Q: The target is a head-tail adaptor protein from Xanthomonadales.

Target sequence: MLDPAFTDMDDSLFEVFGVDGTVQRGLDVAVPVRLIIDEGVARLGDHGQKIGQVTVASFKVPQWRPKVGDLVTIDGVARKVDDVDSDDGYVARVVLLG

Starting antibody Fv: VH: EVQLQESGPGLAKPSQTLSLTCSVTGSSITSDVRNWIRKFPGNKLEYMGYIYYGGRTYYNPSLKSQISITRDTSKNHYYLQLNSVTTEDTATYYCARISFGTFDMDVWGTGTTVTVSS VL: DIVLTQSPASLPVSLGQRATISCRASKSVTRSSTNQLHWYQQKPGQPPKPLIYLGSNLASGVPARFSGSGSGTDFTLNIHPVEEEDAATYYCQHTYQLPLTFGGGTKLEIK

Modelled complex:
Amino acid sequence: MLDPAFTDMDDSLFEVFGVDGTVQRGLDVAVPVRLIIDEGVARLGDHGQKIGQVTVASFKVPQWRPKVGDLVTIDGVARKVDDVDSDDGYVARVVLLG
Amino acid sequence: EVQLQESGPGLAKPSQTLSLTCSVTGSSITSDVRNWIRKFPGNKLEYMGYIYYGGRTYYNPSLKSQISITRDTSKNHYYLQLNSVTTEDTATYYCARISFGTFDMDVWGTGTTVTVSS
Amino acid sequence: DIVLTQSPASLPVSLGQRATISCRASKSVTRSSTNQLHWYQQKPGQPPKPLIYLGSNLASGVPARFSGSGSGTDFTLNIHPVEEEDAATYYCQHTYQLPLTFGGGTKLEIK
């Protein structure tokens, strides 16, 4: 049961900041999605030290709830979902491989 | 009648952490995307990042792990923290709102200048 | 990052004449028919002020002598006729993808 005030804000945010792509699960037909891409997110080790950088994609959950293994394609470049970092029912953030 | 006002220390030394506050009146900070932008002495503008409802943030990769944006919804304030500053962080810092209807930054604070100097 | 290149960097112009400012993007900032490119005016000691949004729409309170045009990678701000109050620095900015970026600015001077 999602509050339409927040889903309307999410639609607006993704319209302003989002990019168009597709997502495919297994052998299903790829579907269009609007994603917010956050590159260069610091990956921290057990002691808070920076050990690398990752790309994070945000999904509007009502449009598509991502899972590990989903294939995300943006501008012809396909990347798999490696981890679901968070999911609050409105927005899910995932780590993309590569 | 939305108004934004930055406040900060004016002067900082290299290696210190810079802390700035944006005070917001006329709207709840949870109803919009709250942004930080800075203008360098050469008049170049740099988008730093945002905070959004639920505490979701975005940080420009150019700032790496230096930047943190937080908020206090009870005070209707949001904050910028920039760690390990250098003289290259000397700038005028602005908070701004993005309009969802027009996609531009339609309301800006007046700006606060921070000089980082030994 | 999408690079926005403004030209000229400095633009002296006589009162009553036309000022033309260019913004070129390193990648298209047009999604479908929506131009996610905006213009701001900044006078000394003031924050940037909204001028043109989504390529060609006047922000509230902006006089009709300002106009914006273009699509894709090439955008133009026109001021005609130029008045004394138009002396300012003008910035383009996109909201096509993160990070948002600004052009380097064009300083309009009345000669």

A: All structures and outcomes here are computed, not measured, and each effect comes from comparing predicted interfaces.

Q: With residues numbered sequentially along each chain, the first trial is heavy-chain D32L, in CDR-H1. What happens?

A: Computed binding goes down sharply. The aspartate only grazes target M9, and the leucine variant cannot be placed reliably on the target, so the contacts don't explain the loss. The starting design remains the running best.

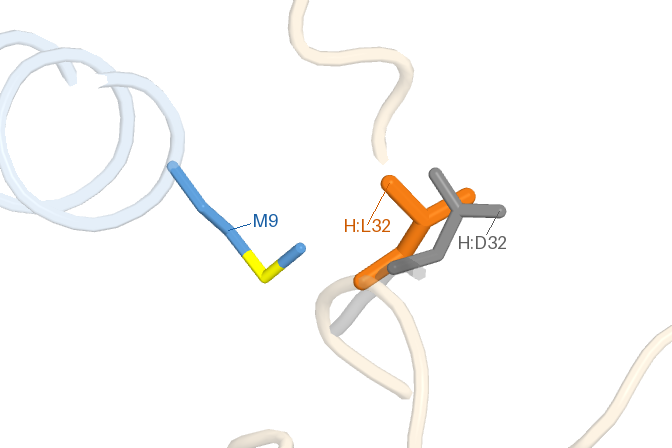
Heavy-chain D32L beside target M9, with the old side chain gray, the new one orange and the target blue. Throughout, dashed lines are the polar contacts of just the one model drawn; the text follows the consensus of the predictions, so the two can differ.

Q: What about heavy-chain Y53L in CDR-H2 with F103N in CDR-H3?

A: Predicted binding is much weaker. Heavy-chain Y53 lies against target F6, M9 and D10 and hydrogen-bonds to D10, while heavy-chain F103 covers target E15 and V16. The variant has no dependable pose. Removing aromatic rings from this helical surface may be costly, but neither substitution can be singled out.

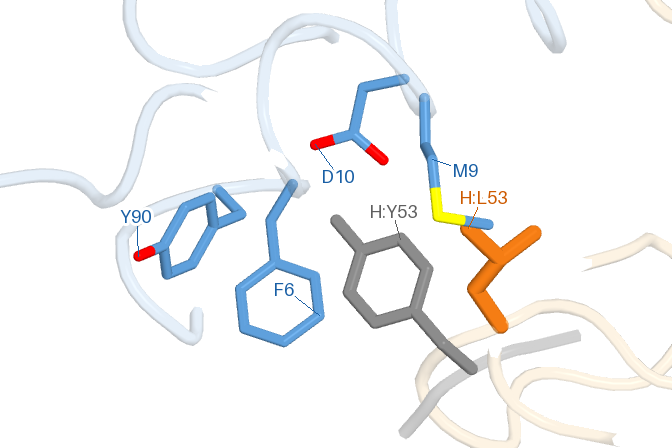
Heavy-chain Y53L, laid onto the earlier design's pose, with target F6, M9, D10 and Y90.

Q: How does heavy-chain F100I, in CDR-H3, fare?

A: It is far inferior by the score. The phenylalanine rests on target S12, and with isoleucine the complex becomes uncertain. Both are hydrophobic, so the reach or flat shape of the ring probably matters.

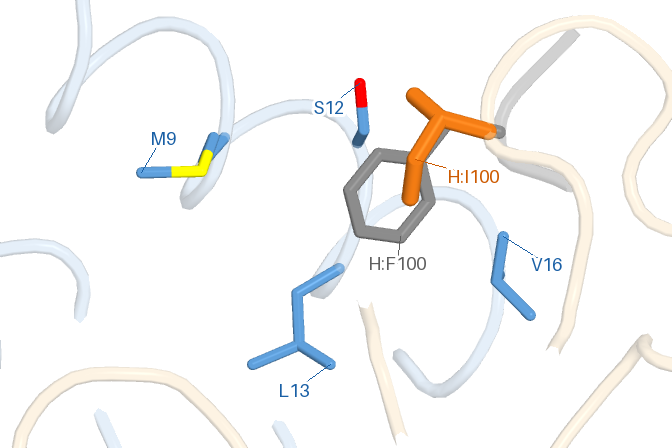
Heavy-chain F100I with target M9, S12, L13 and V16.

Q: And heavy-chain R56S, Y58N and F103I together?

A: Predicted affinity decreases greatly. In CDR-H2, R56 forms a salt bridge with target D88 and touches target V91, while Y58 leans on target D38. The substitutions remove that positive charge, the tyrosine ring and the CDR-H3 ring over target E15 and V16. No reliable pose emerges, and the separate costs are unknown.

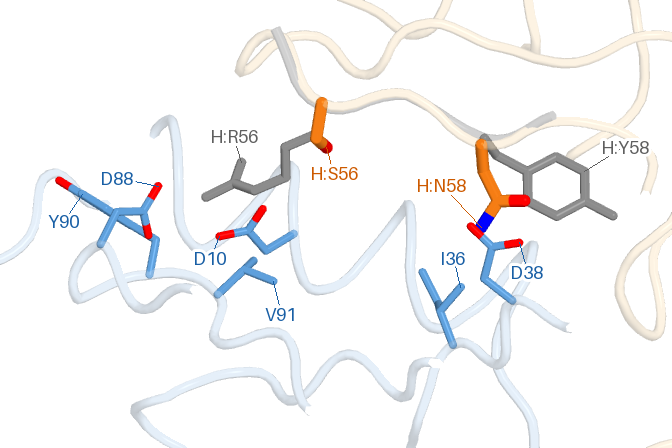
Heavy-chain R56S and Y58N, laid onto the earlier design's pose, with target D10, I36, D38, D88, Y90 and V91.

Q: What does heavy-chain F100W do?

A: Computed binding goes up. Where phenylalanine meets only target S12, tryptophan spreads across S12, L13 and V16. Its larger ring system plausibly buries more of the helix's hydrophobic face. This design becomes the running best.

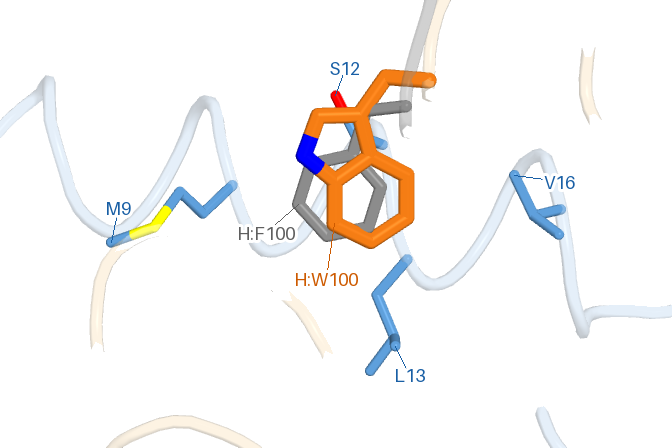
Heavy-chain F100W with target M9, S12, L13 and V16.

Q: On that background, what comes of heavy-chain G54R, in CDR-H2?

A: It is predicted to weaken binding. Glycine has no consistent contact, and arginine gains a salt bridge with target D88, but heavy-chain V33 loses touch with target L13. The new charge pair may not repay the lost packing or the loss of glycine's flexibility in this setting. The substitution is set aside.

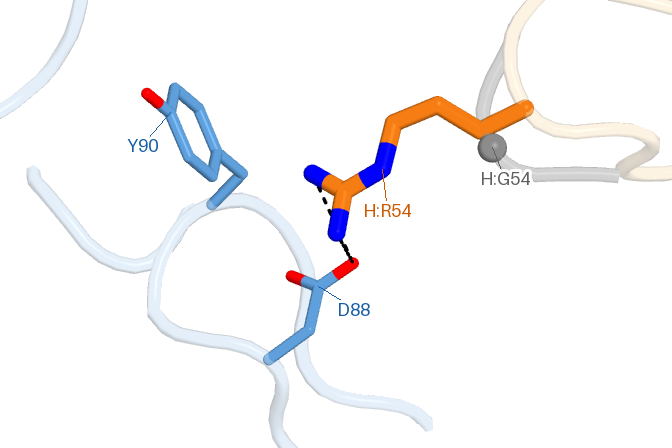
Heavy-chain G54R with target D88 and Y90.

Q: What is the effect of heavy-chain S31T, Y53R and F103Y?

A: Computed binding goes down steeply. Heavy-chain S31, in CDR-H1, only brushes target M9. Heavy-chain Y53 is more involved, sitting against target F6, M9 and D10 and hydrogen-bonding to D10 and the F6 backbone. Arginine may fit that patch poorly, and F103Y adds a hydroxyl to the ring by target E15 and V16, but without a trustworthy pose the cause stays open.

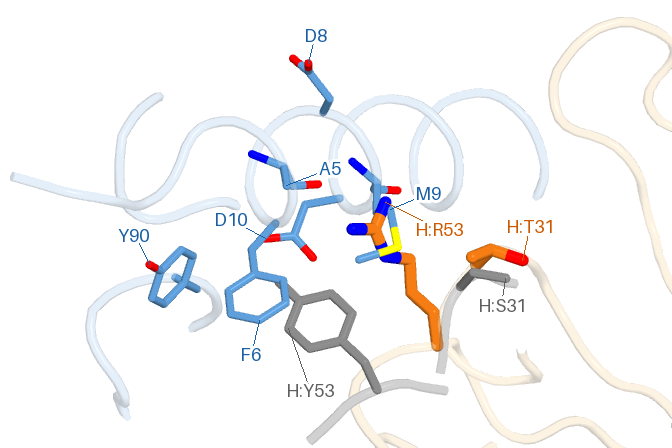
Heavy-chain Y53R and S31T, laid onto the earlier design's pose, with target A5, F6, D8, M9, D10 and Y90.

Q: What about light-chain T95I, in CDR-L3?

A: Predicted binding is far weaker. Threonine lightly touches target V16. With isoleucine the antibody docks differently, and the new side chain only skims target M9, S12 and V16. In this background it seems to disturb the arrangement without finding firm packing of its own.

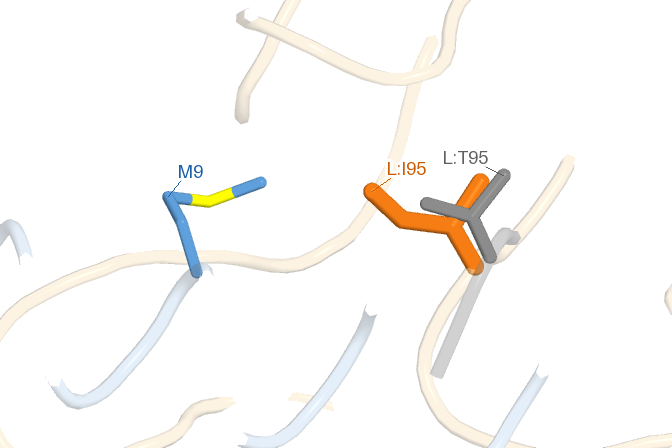
Light-chain T95I with target M9, the old binder laid onto the new pose.

Q: And heavy-chain Y53L by itself?

A: Predicted affinity decreases. The tyrosine's packing and hydrogen bonds around target F6, M9 and D10 give way to a different pose, where leucine makes only a glancing contact with target D38. The ring and its hydrogen bonding probably help position the antibody. The running best still carries only heavy-chain F100W.

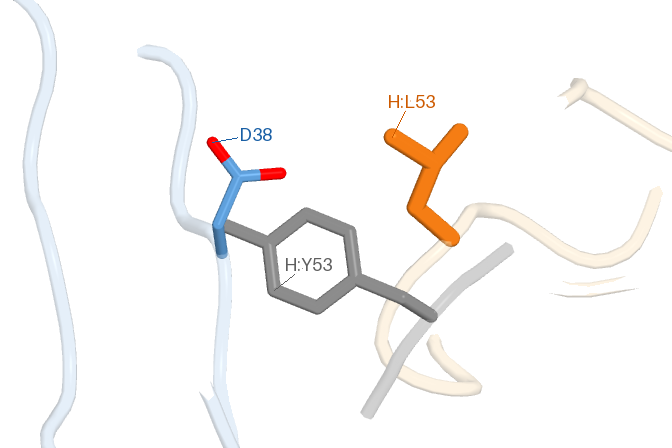
Heavy-chain Y53L with target D38, the old binder laid onto the new pose.

Q: How does heavy-chain G54R fare with light-chain R31N and L98R?

A: Predicted binding is stronger, and all three substitutions enter the running best. In CDR-L3, L98 touches only target F17. Arginine keeps that contact, extends over target I36 and D38, and forms a salt bridge with D38, despite lying near positive target R93. Its backbone also hydrogen-bonds to the backbones of target I37 and E39.

In CDR-L1, R31 pairs with target D20 but sits against the like-charged target R34. Asparagine avoids that repulsion, settles on target V19 and D20, and hydrogen-bonds to the D20 backbone and to target D75. Heavy-chain R54 now rests on target F6.

The pose shifts too. Heavy-chain P61 reaches target G40, light-chain Y96 meets target V19, and light-chain Q36 hydrogen-bonds to the target G18 backbone. Heavy-chain V33 and Y58 leave target L13 and D38 respectively, and heavy-chain Y52 loses a hydrogen bond to the target D10 backbone. Since G54R alone is unfavorable, the light-chain pair likely drives the gain, though neither is tested separately.

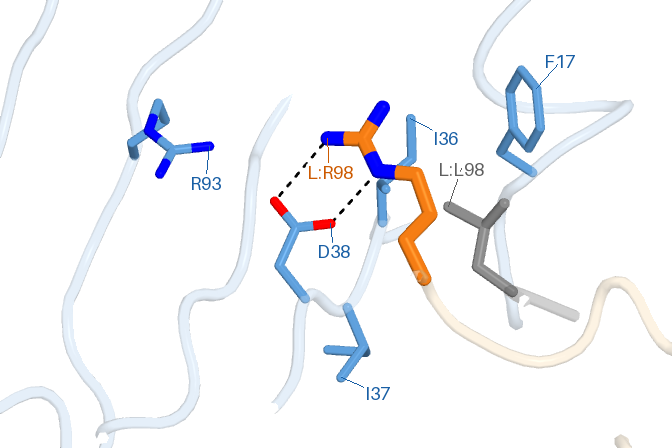
Light-chain L98R with target F17, I36, I37, D38 and R93.

Q: What follows from light-chain T30N with N31L?

A: The pair is far inferior by the score. Light-chain T30 scarcely reaches target D75, whereas light-chain N31 hydrogen-bonds to it and to the target D20 backbone. A leucine side chain cannot make such bonds, which is a plausible cause, but the variant's placement is uncertain and T30N may contribute.

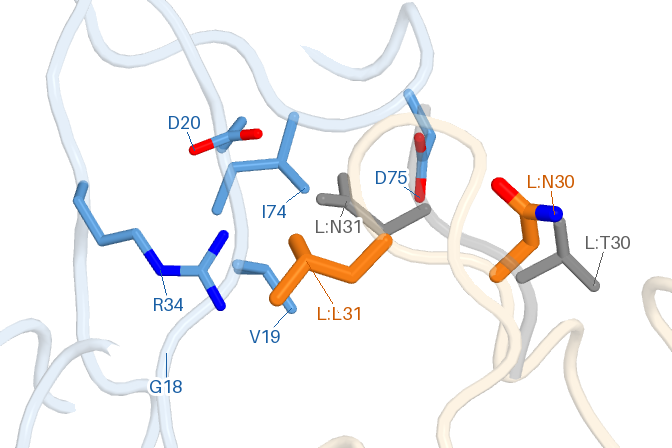
Light-chain N31L and T30N, laid onto the earlier design's pose, with target G18, V19, D20, R34, I74 and D75.

Q: And heavy-chain Y53L with W100L?

A: Computed binding goes down by a wide margin. Heavy-chain L53 still touches target F6 and M9 but lacks the tyrosine's hydrogen bonds and its contact with target D10. Heavy-chain L100 keeps target S12 and gives up L13 and V16. Heavy-chain R54 gains a salt bridge with target D10, while light-chain Q36 loses its bond to target G18. The leucines appear too small to replace these rings.

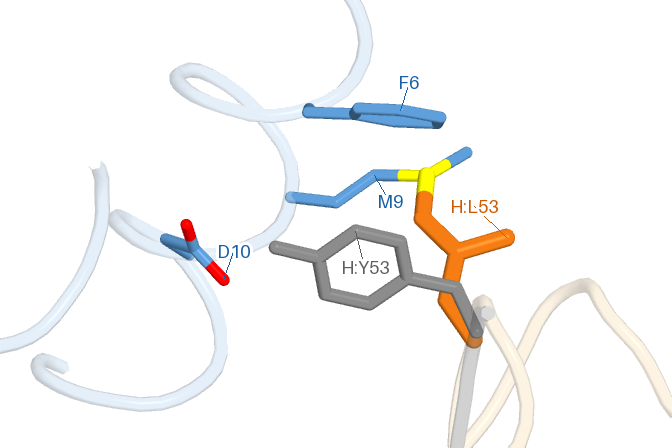
Heavy-chain Y53L with target F6, M9 and D10.

Q: What does heavy-chain R56V do on its own?

A: It is predicted to weaken binding greatly. In the running best, the arginine forms salt bridges with target D10 and D88 and lies against target V91. Valine makes no lasting contact, which suggests that this acidic site needs a long, positive side chain.

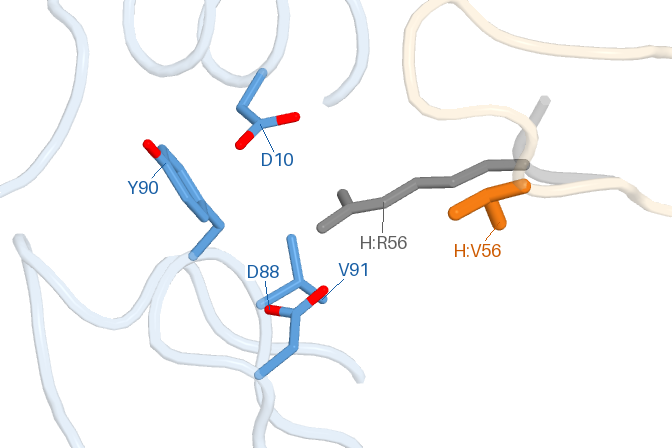
Heavy-chain R56V with target D10, D88, Y90 and V91.

Q: How about heavy-chain R56H with light-chain T95I?

A: Predicted affinity decreases sharply. Histidine touches target V91 and R93 but forms neither of the arginine's salt bridges. Isoleucine sits against target V16, where threonine only brushes V16 and F17. As the pose shifts, heavy-chain Y53 trades its hydrogen bond to the target F6 backbone for bonds to the M9 and D10 backbones. Heavy-chain R54 leaves target F6 to pair with D10, and heavy-chain P61 leaves target G40. Losing the arginine could explain the result, as with valine, but this trial doesn't isolate it.

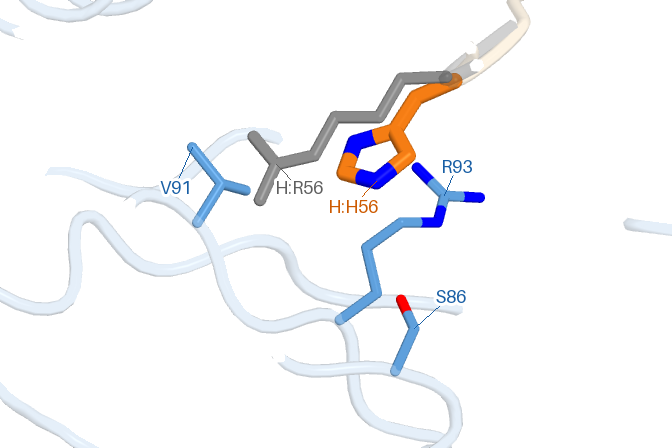
Heavy-chain R56H with target S86, V91 and R93, the old binder laid onto the new pose.

Q: What happens with light-chain N31Y?

A: Predicted binding is much weaker, so the running best is unchanged. Asparagine fits against target V19 and D20 and bonds to the D20 backbone and D75, while tyrosine yields no convincing pose. Together with the leucine variant, this suggests a preference for a compact polar side chain.

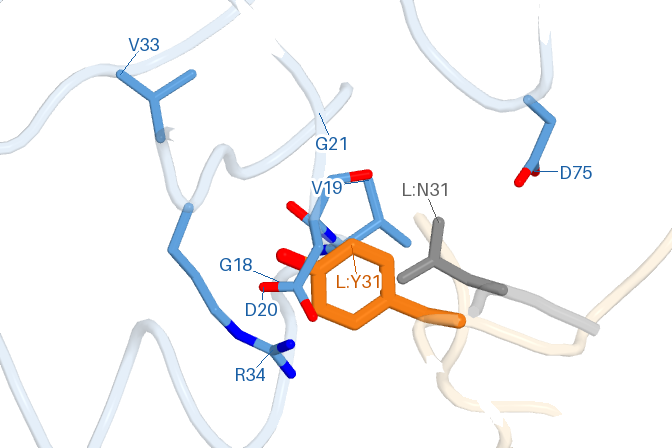
Light-chain N31Y, laid onto the earlier design's pose, with target G18, V19, D20, G21, V33, R34 and D75.

Q: And light-chain T95I with Q97N, both in CDR-L3?

A: Predicted affinity increases, and both join the running best. Isoleucine turns the threonine's faint contact with target F17 into real packing. The shorter asparagine keeps the glutamine's contact with target I37 but lets go of E39. Elsewhere, heavy-chain Y53 and W100 stop packing against target D10 and L13 respectively. Better burial of target F17 may account for the gain, but both earlier T95I variants fare badly, so any benefit seems to depend on Q97N or the surrounding design.

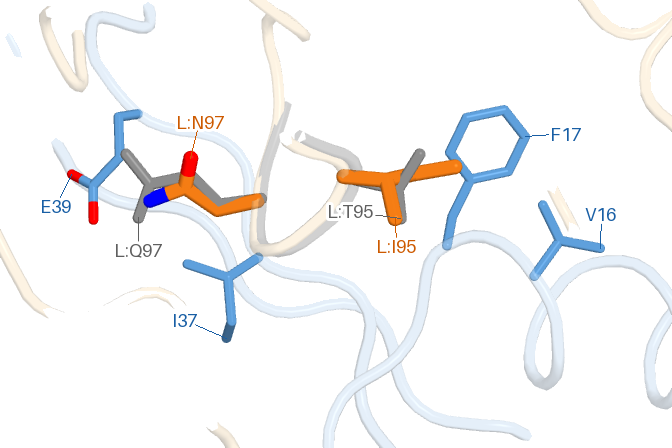
Light-chain Q97N and T95I with target V16, F17, I37 and E39.

Q: What about heavy-chain F103H with light-chain N97T and L100W?

A: Computed binding goes down, and none is kept. Histidine retains the contacts with target E15 and V16, and threonine retains target I37. Tryptophan in CDR-L3 adds target V16 to the leucine's contact with F17, but light-chain I95 loses its hold on F17. The bulky ring may crowd its neighbor, or the more polar histidine may suit the helix less well.

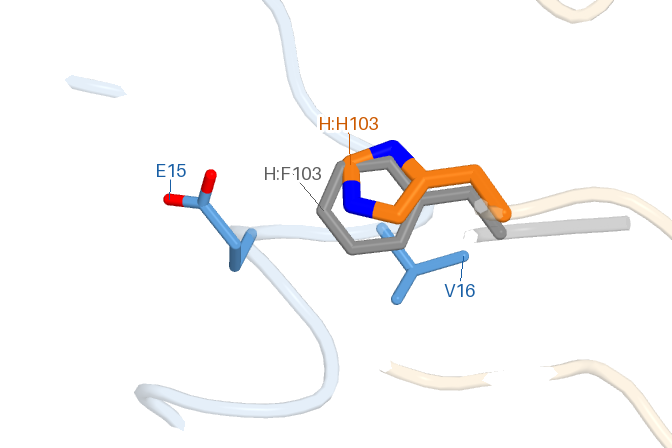
Heavy-chain F103H with target E15 and V16.

Q: Which design is best overall?

A: It carries heavy-chain G54R and F100W with light-chain R31N, T95I, Q97N and L98R. Its predicted binding is far stronger than the starting design's, and its interface is modelled with confidence.

Final sequence: VH: EVQLQESGPGLAKPSQTLSLTCSVTGSSITSDVRNWIRKFPGNKLEYMGYIYYRGRTYYNPSLKSQISITRDTSKNHYYLQLNSVTTEDTATYYCARISWGTFDMDVWGTGTTVTVSS VL: DIVLTQSPASLPVSLGQRATISCRASKSVTNSSTNQLHWYQQKPGQPPKPLIYLGSNLASGVPARFSGSGSGTDFTLNIHPVEEEDAATYYCQHIYNRPLTFGGGTKLEIK

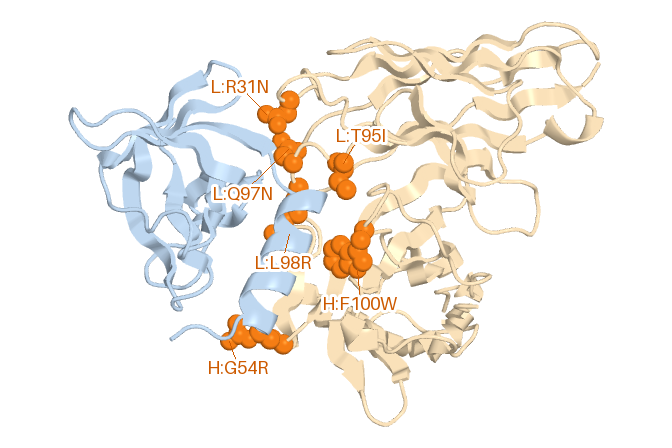
The whole final complex, with the target pale blue, the binder pale orange and the side chains that differ from the start as orange spheres.

Q: What does this target want from a binder?

A: The predictions favor broad aromatic and hydrophobic cover of its helical surface. Heavy-chain Y52 and Y53 together cover target F6, M9 and L13, while heavy-chain W100 and F103 cover target S12, E15 and V16. Target F17 is surrounded by heavy-chain V33, Y50 and I98 and light-chain I95, R98 and L100.

Around that core, they favor specific polar partners: arginine at heavy-chain position 56 for target D10 and D88, a compact asparagine at light-chain position 31 for target D75 and the D20 backbone, and arginine at light-chain position 98 for target D38, with backbone pairing alongside.

They disfavor aliphatic replacements at heavy-chain positions 32, 53 and 100, loss of heavy-chain R56, and bulky or hydrophobic residues at light-chain position 31. Heavy-chain F103 is safest kept, though it is never changed alone. Heavy-chain G54R and light-chain T95I appear in favored designs only in combination, so neither should be assumed to help by itself.